The target is a DUF4326 domain-containing protein from Actinomycetes.

Target sequence: MPERIQRKRTAGWRKPEGAIYVGRPTKWGSPFVVGALADRRYMGLVEQIVIEDRAHSVRLYRDWLANPATCFMTGFYAIHPRLLDLSELAGHDLACWCPLDQPCHADVLLEIANA

Starting binder: QTIPEKQIDLRMLVKKKGSKKEARRIADELEAEAEKKKKSDGELYNFYRHFISEARIRIENVLQ

The predicted pose of the binder on its target:
């Protein structure tokens, strides 16, 4: 079963062979930064919301991958989900900086890529 | 080179303060790709226009 791996700064740590780093600045990185604003479109209106914590960021990332038109982030750090081929991640462990006991966008990528 | 690959190259150039000339070239290529979508895919076109706008600001203000 593919798993999430925590990338570490400790001496000697190396990313395992075959694992894919999915944090920024890769195309897999989440644009939903805690403390920043995201746009949500509802009934023809755009509402700005504050991204409150990791769990909120991950929920927004999930919603965005499922339907980019209704919850979205634009600008320099975003890559449109329709340009991503999540099958590239299938069968690979995914590495990110997030602690394993905290929500991470890599959990969403694991779920979708291996479904 | 795919569009996401060009976006990543541009982000890396800005991060490492690379060549302004190279960053401009990539932005120009992305803009040309975006214009191909203007009539057929307005959502993707608008997304690219926002990215390109943000990128050009950084290119001109951050790089040499």
């Amino acid at each position: 079963m593919p798993e999430r791996i925590q990338r570490k700064r400790t001496a000697g740590w190396r990313k395992p062979e075959g694992a894919i780093y999915v944090g920024r600045p890769t195309k897999w990185g989440s644009p939903f930064v805690v403390g920043a604003l995201a746009d949500r479109r509802y009934m023809g209106l755009v509402e700005q919301i504050v991204i409150e914590d990791r769990a909120h960021s991950v929920r927004l990332y999930r919603d965005w991958l499922a339907n980019p038109a209704t919850c979205f982030m634009t600008g320099f750090y975003a890559i449109h989900p329709r340009l991503l081929d999540l099958s590239e991640l299938a069968g690979h462990d995914l590495a990110c900086w997030c602690p394993l006991d905290q929500p991470c966008h890599a959990d969403v990528l694991l779920e979708i890529a291996n479904a | 080179q795919t569009i996401p690959e060009k976006q990543i190259d541009l982000r890396m150039l800005v991060k490492k303060k690379g060549s302004k000339k190279e960053a401009r070239r990539i932005a120009d290529e992305l803009e040309a790709e975006a214009e191909k979508k203007k009539k057929s895919d307005g959502e993707l076109y608008n997304f690219y226009r926002h990215f390109i706008s943000e990128a050009r600001i950084r290119i001109e203000n951050v790089l040499q």

Every structure and binding outcome here comes from computation, and nothing has been measured.

Q: Binder H50, in helix 3, rests against target T74. What does H50S do?

A: Predicted affinity is essentially unchanged, and the parent sequence stays. S50 hydrogen-bonds to target T74 and the G75 backbone, which may offset the loss of the ring's packing.

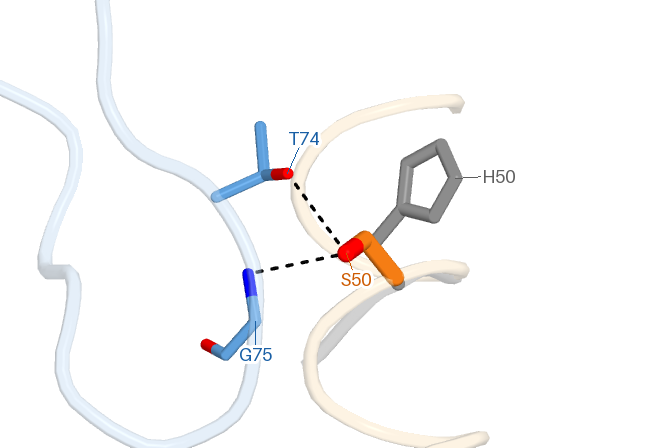
H50S near target T74 and G75, with the old side chain gray, the new one orange and target residues blue. Each close-up shows one of several predicted models, with close polar atoms joined by dashes; only those that persist from model to model count as bonds in the text.

Q: Binder F51, also in helix 3, lies against target F76. How does F51W fare?

A: Predicted affinity increases greatly, and this candidate becomes the parent sequence. W51 keeps the contact and hydrogen-bonds to the backbone of target F76 and A78. Tryptophan offers a ring NH that phenylalanine lacks, which probably explains the gain, although several other contacts also shift.

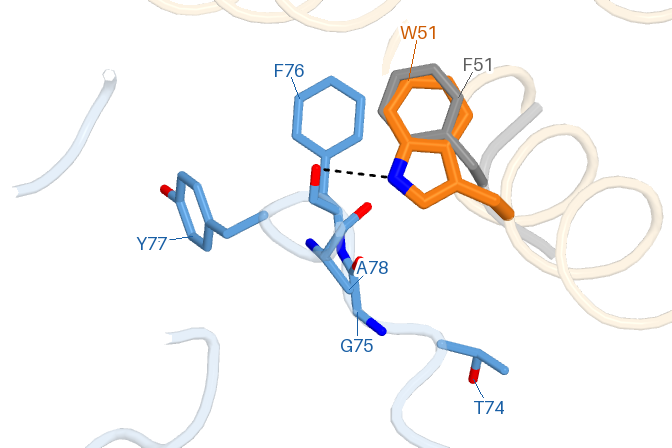
F51W beside target residues T74 through A78.

Q: In this parent sequence, binder H50 both touches target T74 and hydrogen-bonds to it. What about H50T?

A: It is expected to hurt badly and is dropped. T50 makes no lasting contact with the target. Its branched side chain may be unable to place a hydroxyl as serine does, though the two are tried in different parent sequences.

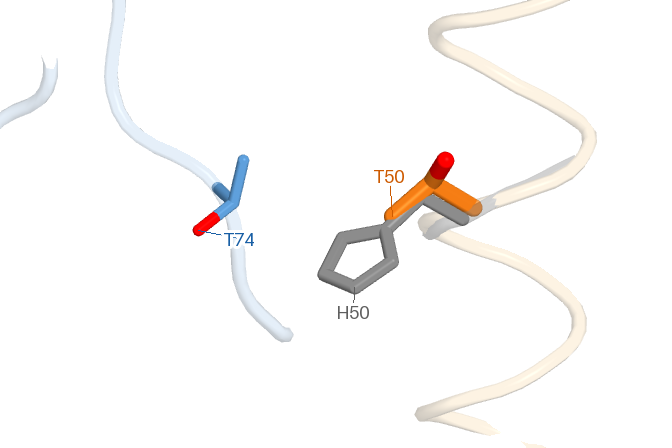
H50T with target T74.

Q: Binder P4, early in helix 1, sits against target I79 and L83. What follows from P4F?

A: The substitution is predicted to be strongly deleterious, so proline stays. No reliable bound arrangement emerges, leaving no new contacts to interpret. A phenyl ring may be too large for the spot that compact proline occupies.

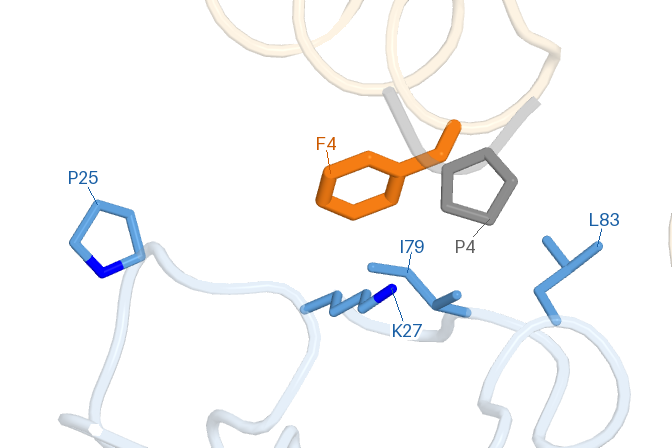
P4F among target P25, K27, I79 and L83.

Q: In helix 3, binder Y48 touches target H80 and L83 and hydrogen-bonds to the H80 backbone, while binder V62 has no stable target partner. What is the effect of Y48L/V62I?

A: Predicted affinity increases, and both substitutions are carried forward. L48 only grazes target L83, I62 makes no lasting contact, and binder L10 loosens from target F76. The contacts do not explain the gain, and neither substitution can be credited alone.

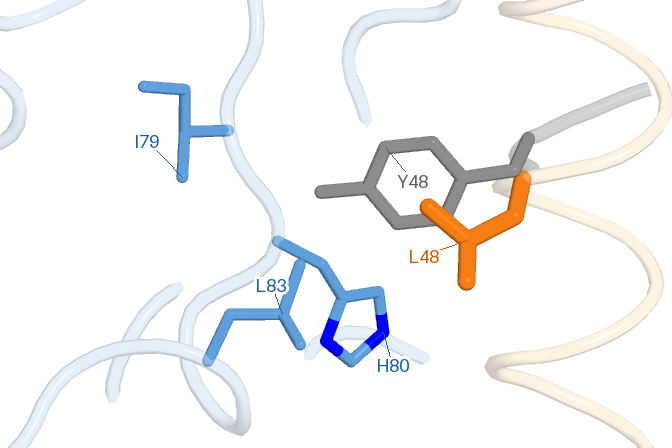
Y48L beside target I79, H80 and L83.

Q: Binder R11, in helix 1, lies along target F76 and Y77 and hydrogen-bonds to the backbone of P25 and Y77. Binder L44, in helix 3, meets target H80 and L83. How does R11M/L44R compare?

A: Predicted affinity decreases sharply, and the candidate is set aside with no dependable model of its complex. Methionine cannot donate arginine's hydrogen bonds, and R44 brings a charge to a largely nonpolar contact. Either could be responsible.

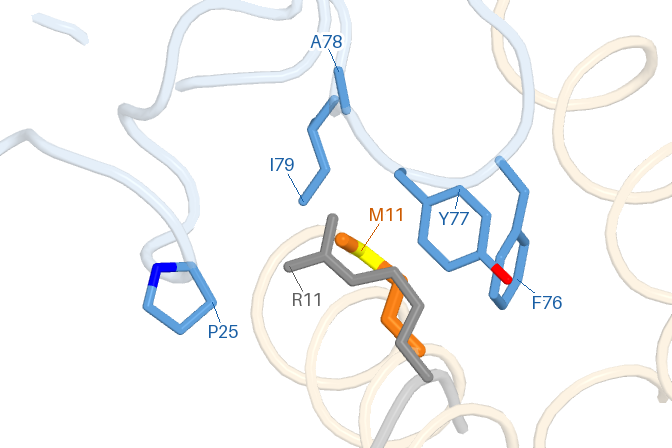
R11M with target P25 and F76 through I79.

Q: Binder L10, in helix 1, only brushes target F76. What happens with L10H?

A: It is expected to hurt a great deal, and leucine is retained. The binder can no longer be placed with confidence. So slight a contact hardly explains this; perhaps leucine supports the binder's own helix better than the more polar histidine.

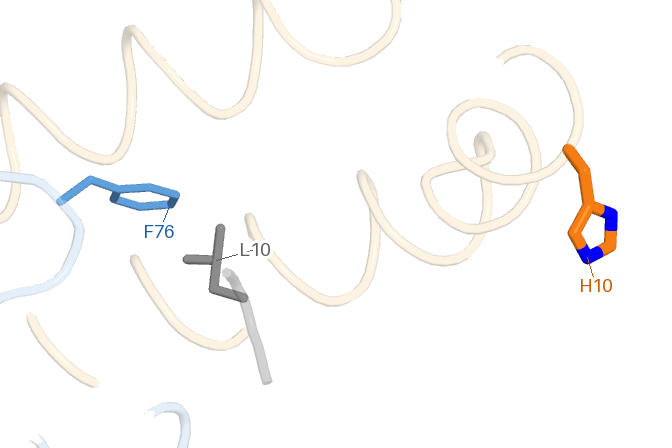
L10H laid onto the parent sequence's pose, near target F76.

Q: Binder R11 still contacts target P25, F76 and Y77, while binder R49, in helix 3, has no regular target contact. Where does R11Y/R49K lead?

A: The pair is predicted to be beneficial and joins the parent sequence. Y11 lies against target F76 and Y77 without arginine's hydrogen bonds, and K49 remains unengaged. Binder I8 gains contacts with target P25 and Y77, and binder M12 with P25, while binder H50 leaves target T74. A ring may suit this aromatic patch, but R11Y is never tried alone.

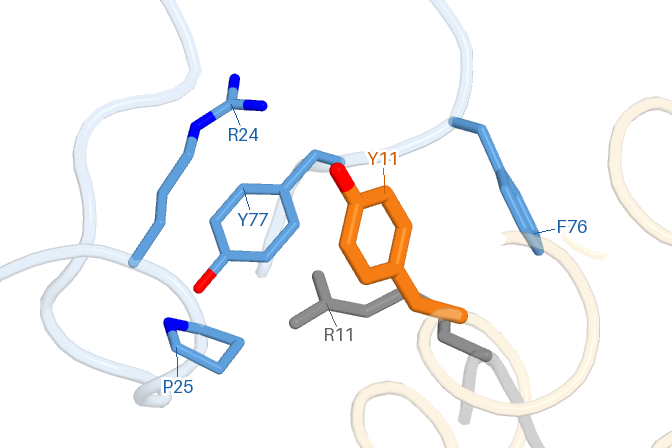
R11Y among target R24, P25, F76 and Y77.

Q: In helix 3, binder E43 touches target A69, hydrogen-bonds to H80 and forms a salt bridge with R82. Binder F47 nestles among target W64, C71, M73, A78 and H80. What does E43D/F47I do?

A: Predicted affinity decreases steeply, so neither substitution is kept. D43 scarcely reaches target R82, and I47 retains only target H80. Binder Q7 also loses its hydrogen bond to target A78. Aspartate is plausibly too short and isoleucine too small for the pocket, though their effects cannot be separated.

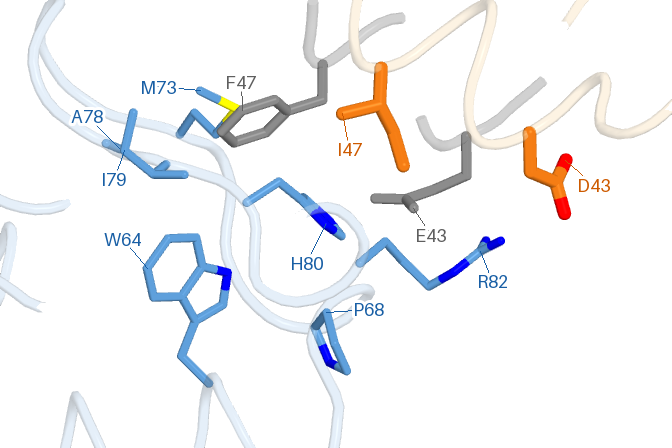
E43D/F47I with target residues including W64, M73, A78, H80 and R82.

Q: Binder D41, in the loop before helix 3, forms a salt bridge with target R82, and binder L48 grazes target L83. How about D41E/L48F?

A: This candidate is predicted to be highly deleterious and is discarded. Its position on the target is uncertain. The longer acid might misalign the salt bridge, or the ring might fit poorly, although bulk alone is a weak explanation because earlier sequences accommodate Y48.

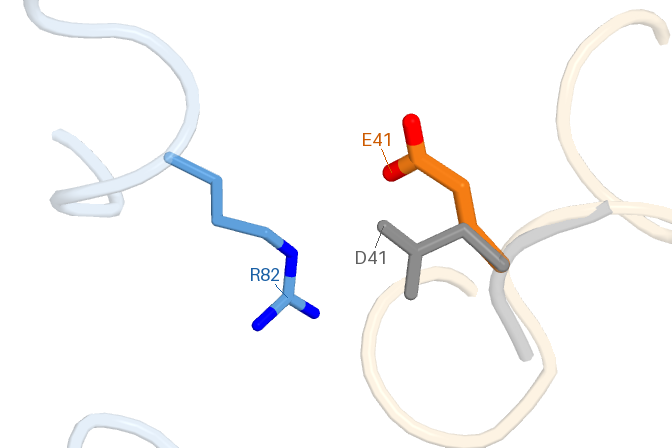
D41E laid onto the parent sequence's pose, beside target R82.

Q: In helix 1, binder I8 contacts target P25, T26 and Y77, and binder L10 skims target F76. What comes of I8Y/L10M?

A: Predicted affinity decreases, and the parent sequence stands. M10 settles against target F76, but Y8 keeps only target P25. The lost fit at position 8 may outweigh the contacts gained elsewhere.

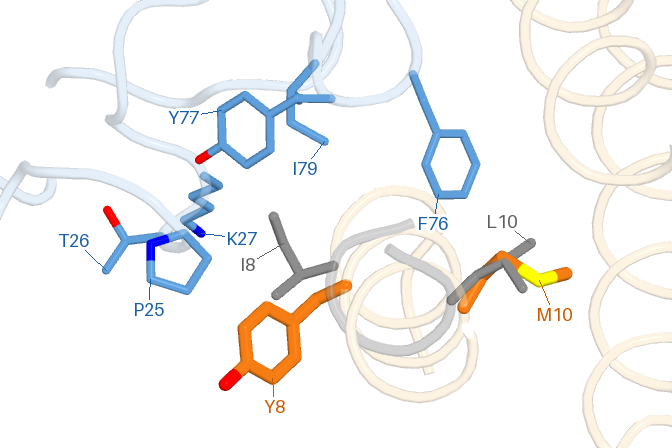
I8Y/L10M with target residues including P25, T26, F76 and Y77.

Q: With binder I8 still against target P25, T26 and Y77, and binder L48 at the edge of target L83, what does I8L/L48P do?

A: The pair is expected to hurt severely and is not carried forward. No trustworthy bound structure results. Proline lacks a backbone NH and tends to break a helix from within, so P48 is the likelier cause, though leucine's different branching may contribute.

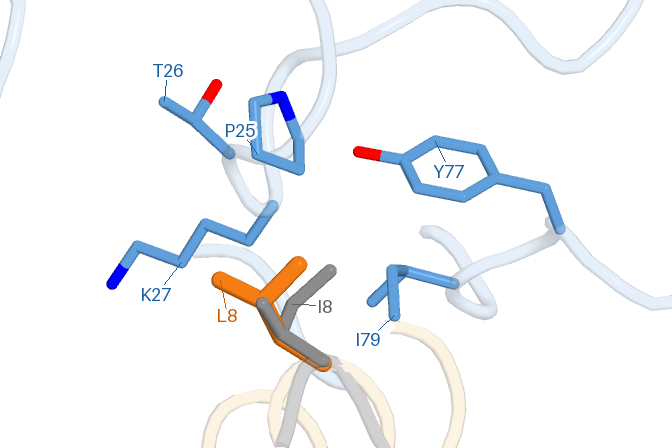
I8L laid onto the parent sequence's pose, near target P25, T26, K27, Y77 and I79.

Q: Binder K39, in helix 2, has no consistent target contact, while binder R58, in helix 3, leans on target F76. How does K39D/R58K fare?

A: It is predicted to be neutral, and the parent sequence is kept. D39 stays unengaged and K58 still meets target F76, though binder H50 loses a contact with target M73. Either long, basic side chain seems able to serve at position 58.

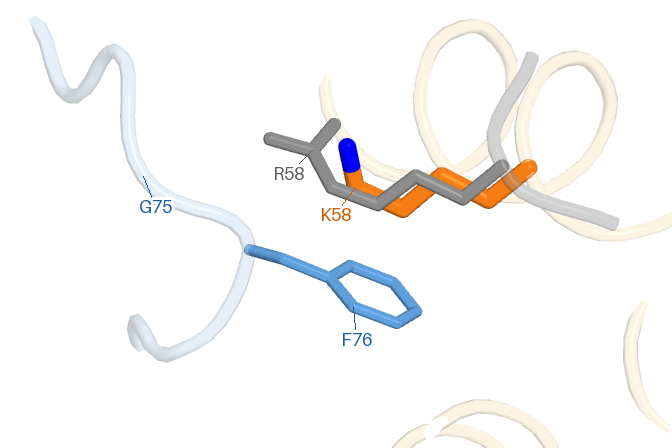
R58K beside target G75 and F76.

Q: Binder M12, in helix 1, touches target P25. Binder W51 now lies against target M73 and F76 and hydrogen-bonds to the F76 backbone. What is the result of M12Y/W51F?

A: The candidate is predicted to be deleterious and is dropped. Y12 keeps target P25, whereas F51 touches target F76 but loses M73 and the hydrogen bond. This agrees with the earlier preference for tryptophan, although M12Y may share the cost.

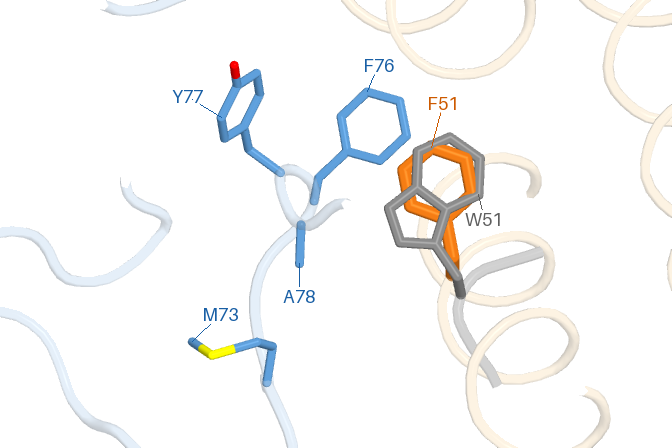
W51F with target M73, F76, Y77 and A78.

Q: In helix 1, binder Q7 hydrogen-bonds to the backbone of target A78 and touches I79, while binder Y11 rests on target F76 and Y77. What about Q7A/Y11W?

A: A large decrease in predicted affinity leaves the parent sequence in place. A7 loses the hydrogen bond and hardly reaches target I79. W11 keeps both aromatic partners and adds target P25, but binder F47 parts from target W64. The missing glutamine, a shift caused by the larger ring, or both may be to blame.

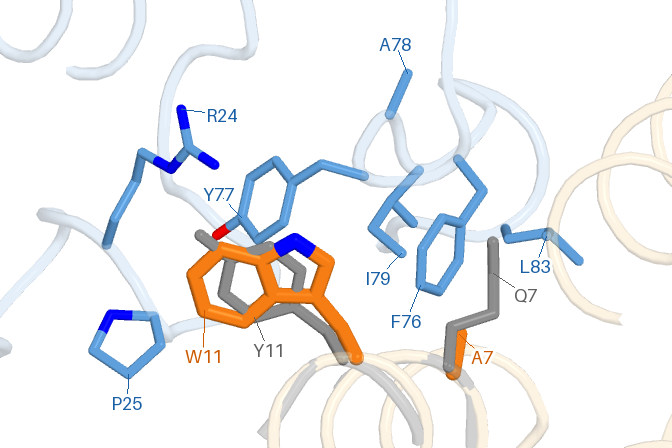
Q7A/Y11W with target residues including P25, F76, Y77, A78 and I79.

Q: Binder H50 now sits against target M73. What does H50F do?

A: Predicted affinity holds about level, and histidine stays. F50 makes only glancing contact with target M73. With the target T74 contact already gone, position 50 may matter less than it does in the earlier parent sequence used for H50T.

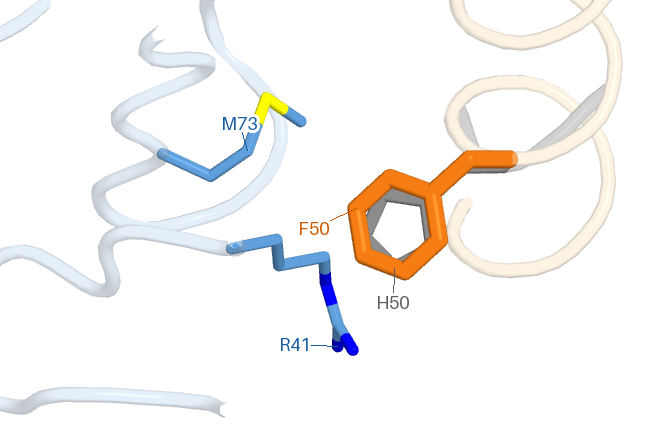
H50F near target R41 and M73.

The best candidate overall carries R11Y/Y48L/R49K/F51W/V62I. Its interface is modelled with confidence, and its predicted affinity is far above that of the starting binder.

Final binder: QTIPEKQIDLYMLVKKKGSKKEARRIADELEAEAEKKKKSDGELYNFLKHWISEARIRIENILQ

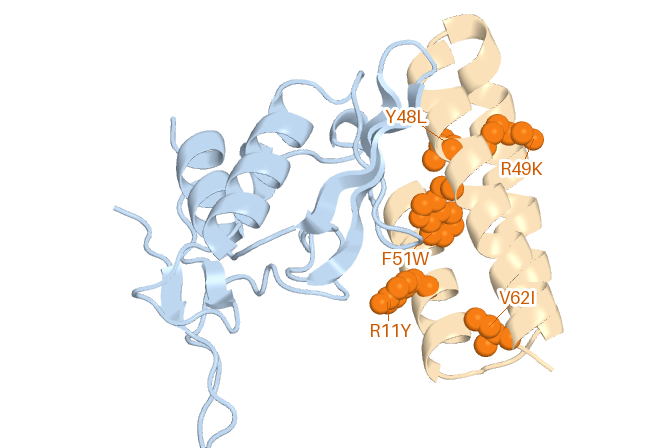
The whole final complex, with the target pale blue, the binder pale orange and side chains that differ from the start as orange spheres.

The predictions favor a binder whose helices 1 and 3 cover the target loop from M73 to H80. The clearest preference is for tryptophan at binder position 51, where it combines aromatic contact with a hydrogen bond to the target F76 backbone. Binder P4 and L10 are also preferred over the one alternative tried alone at each.

Paired substitutions give more tentative guidance. They favor a ring at binder position 47 for the pocket by target W64, tyrosine at 11 against target F76 and Y77, isoleucine at 8 beside target P25, and glutamine at 7 to reach the target A78 backbone. They also favor keeping binder D41 and E43 paired with target R82, and nonpolar binder L44 against target H80 and L83.

Binder positions 39 and 58 appear more tolerant, while the outcome at 50 varies with the residue and perhaps its surroundings. The predictions argue against a bulky ring at 4, histidine at 10 and threonine at 50, and probably against shortened side chains at 7, 43 and 47, a positive charge at 44, or proline within helix 3.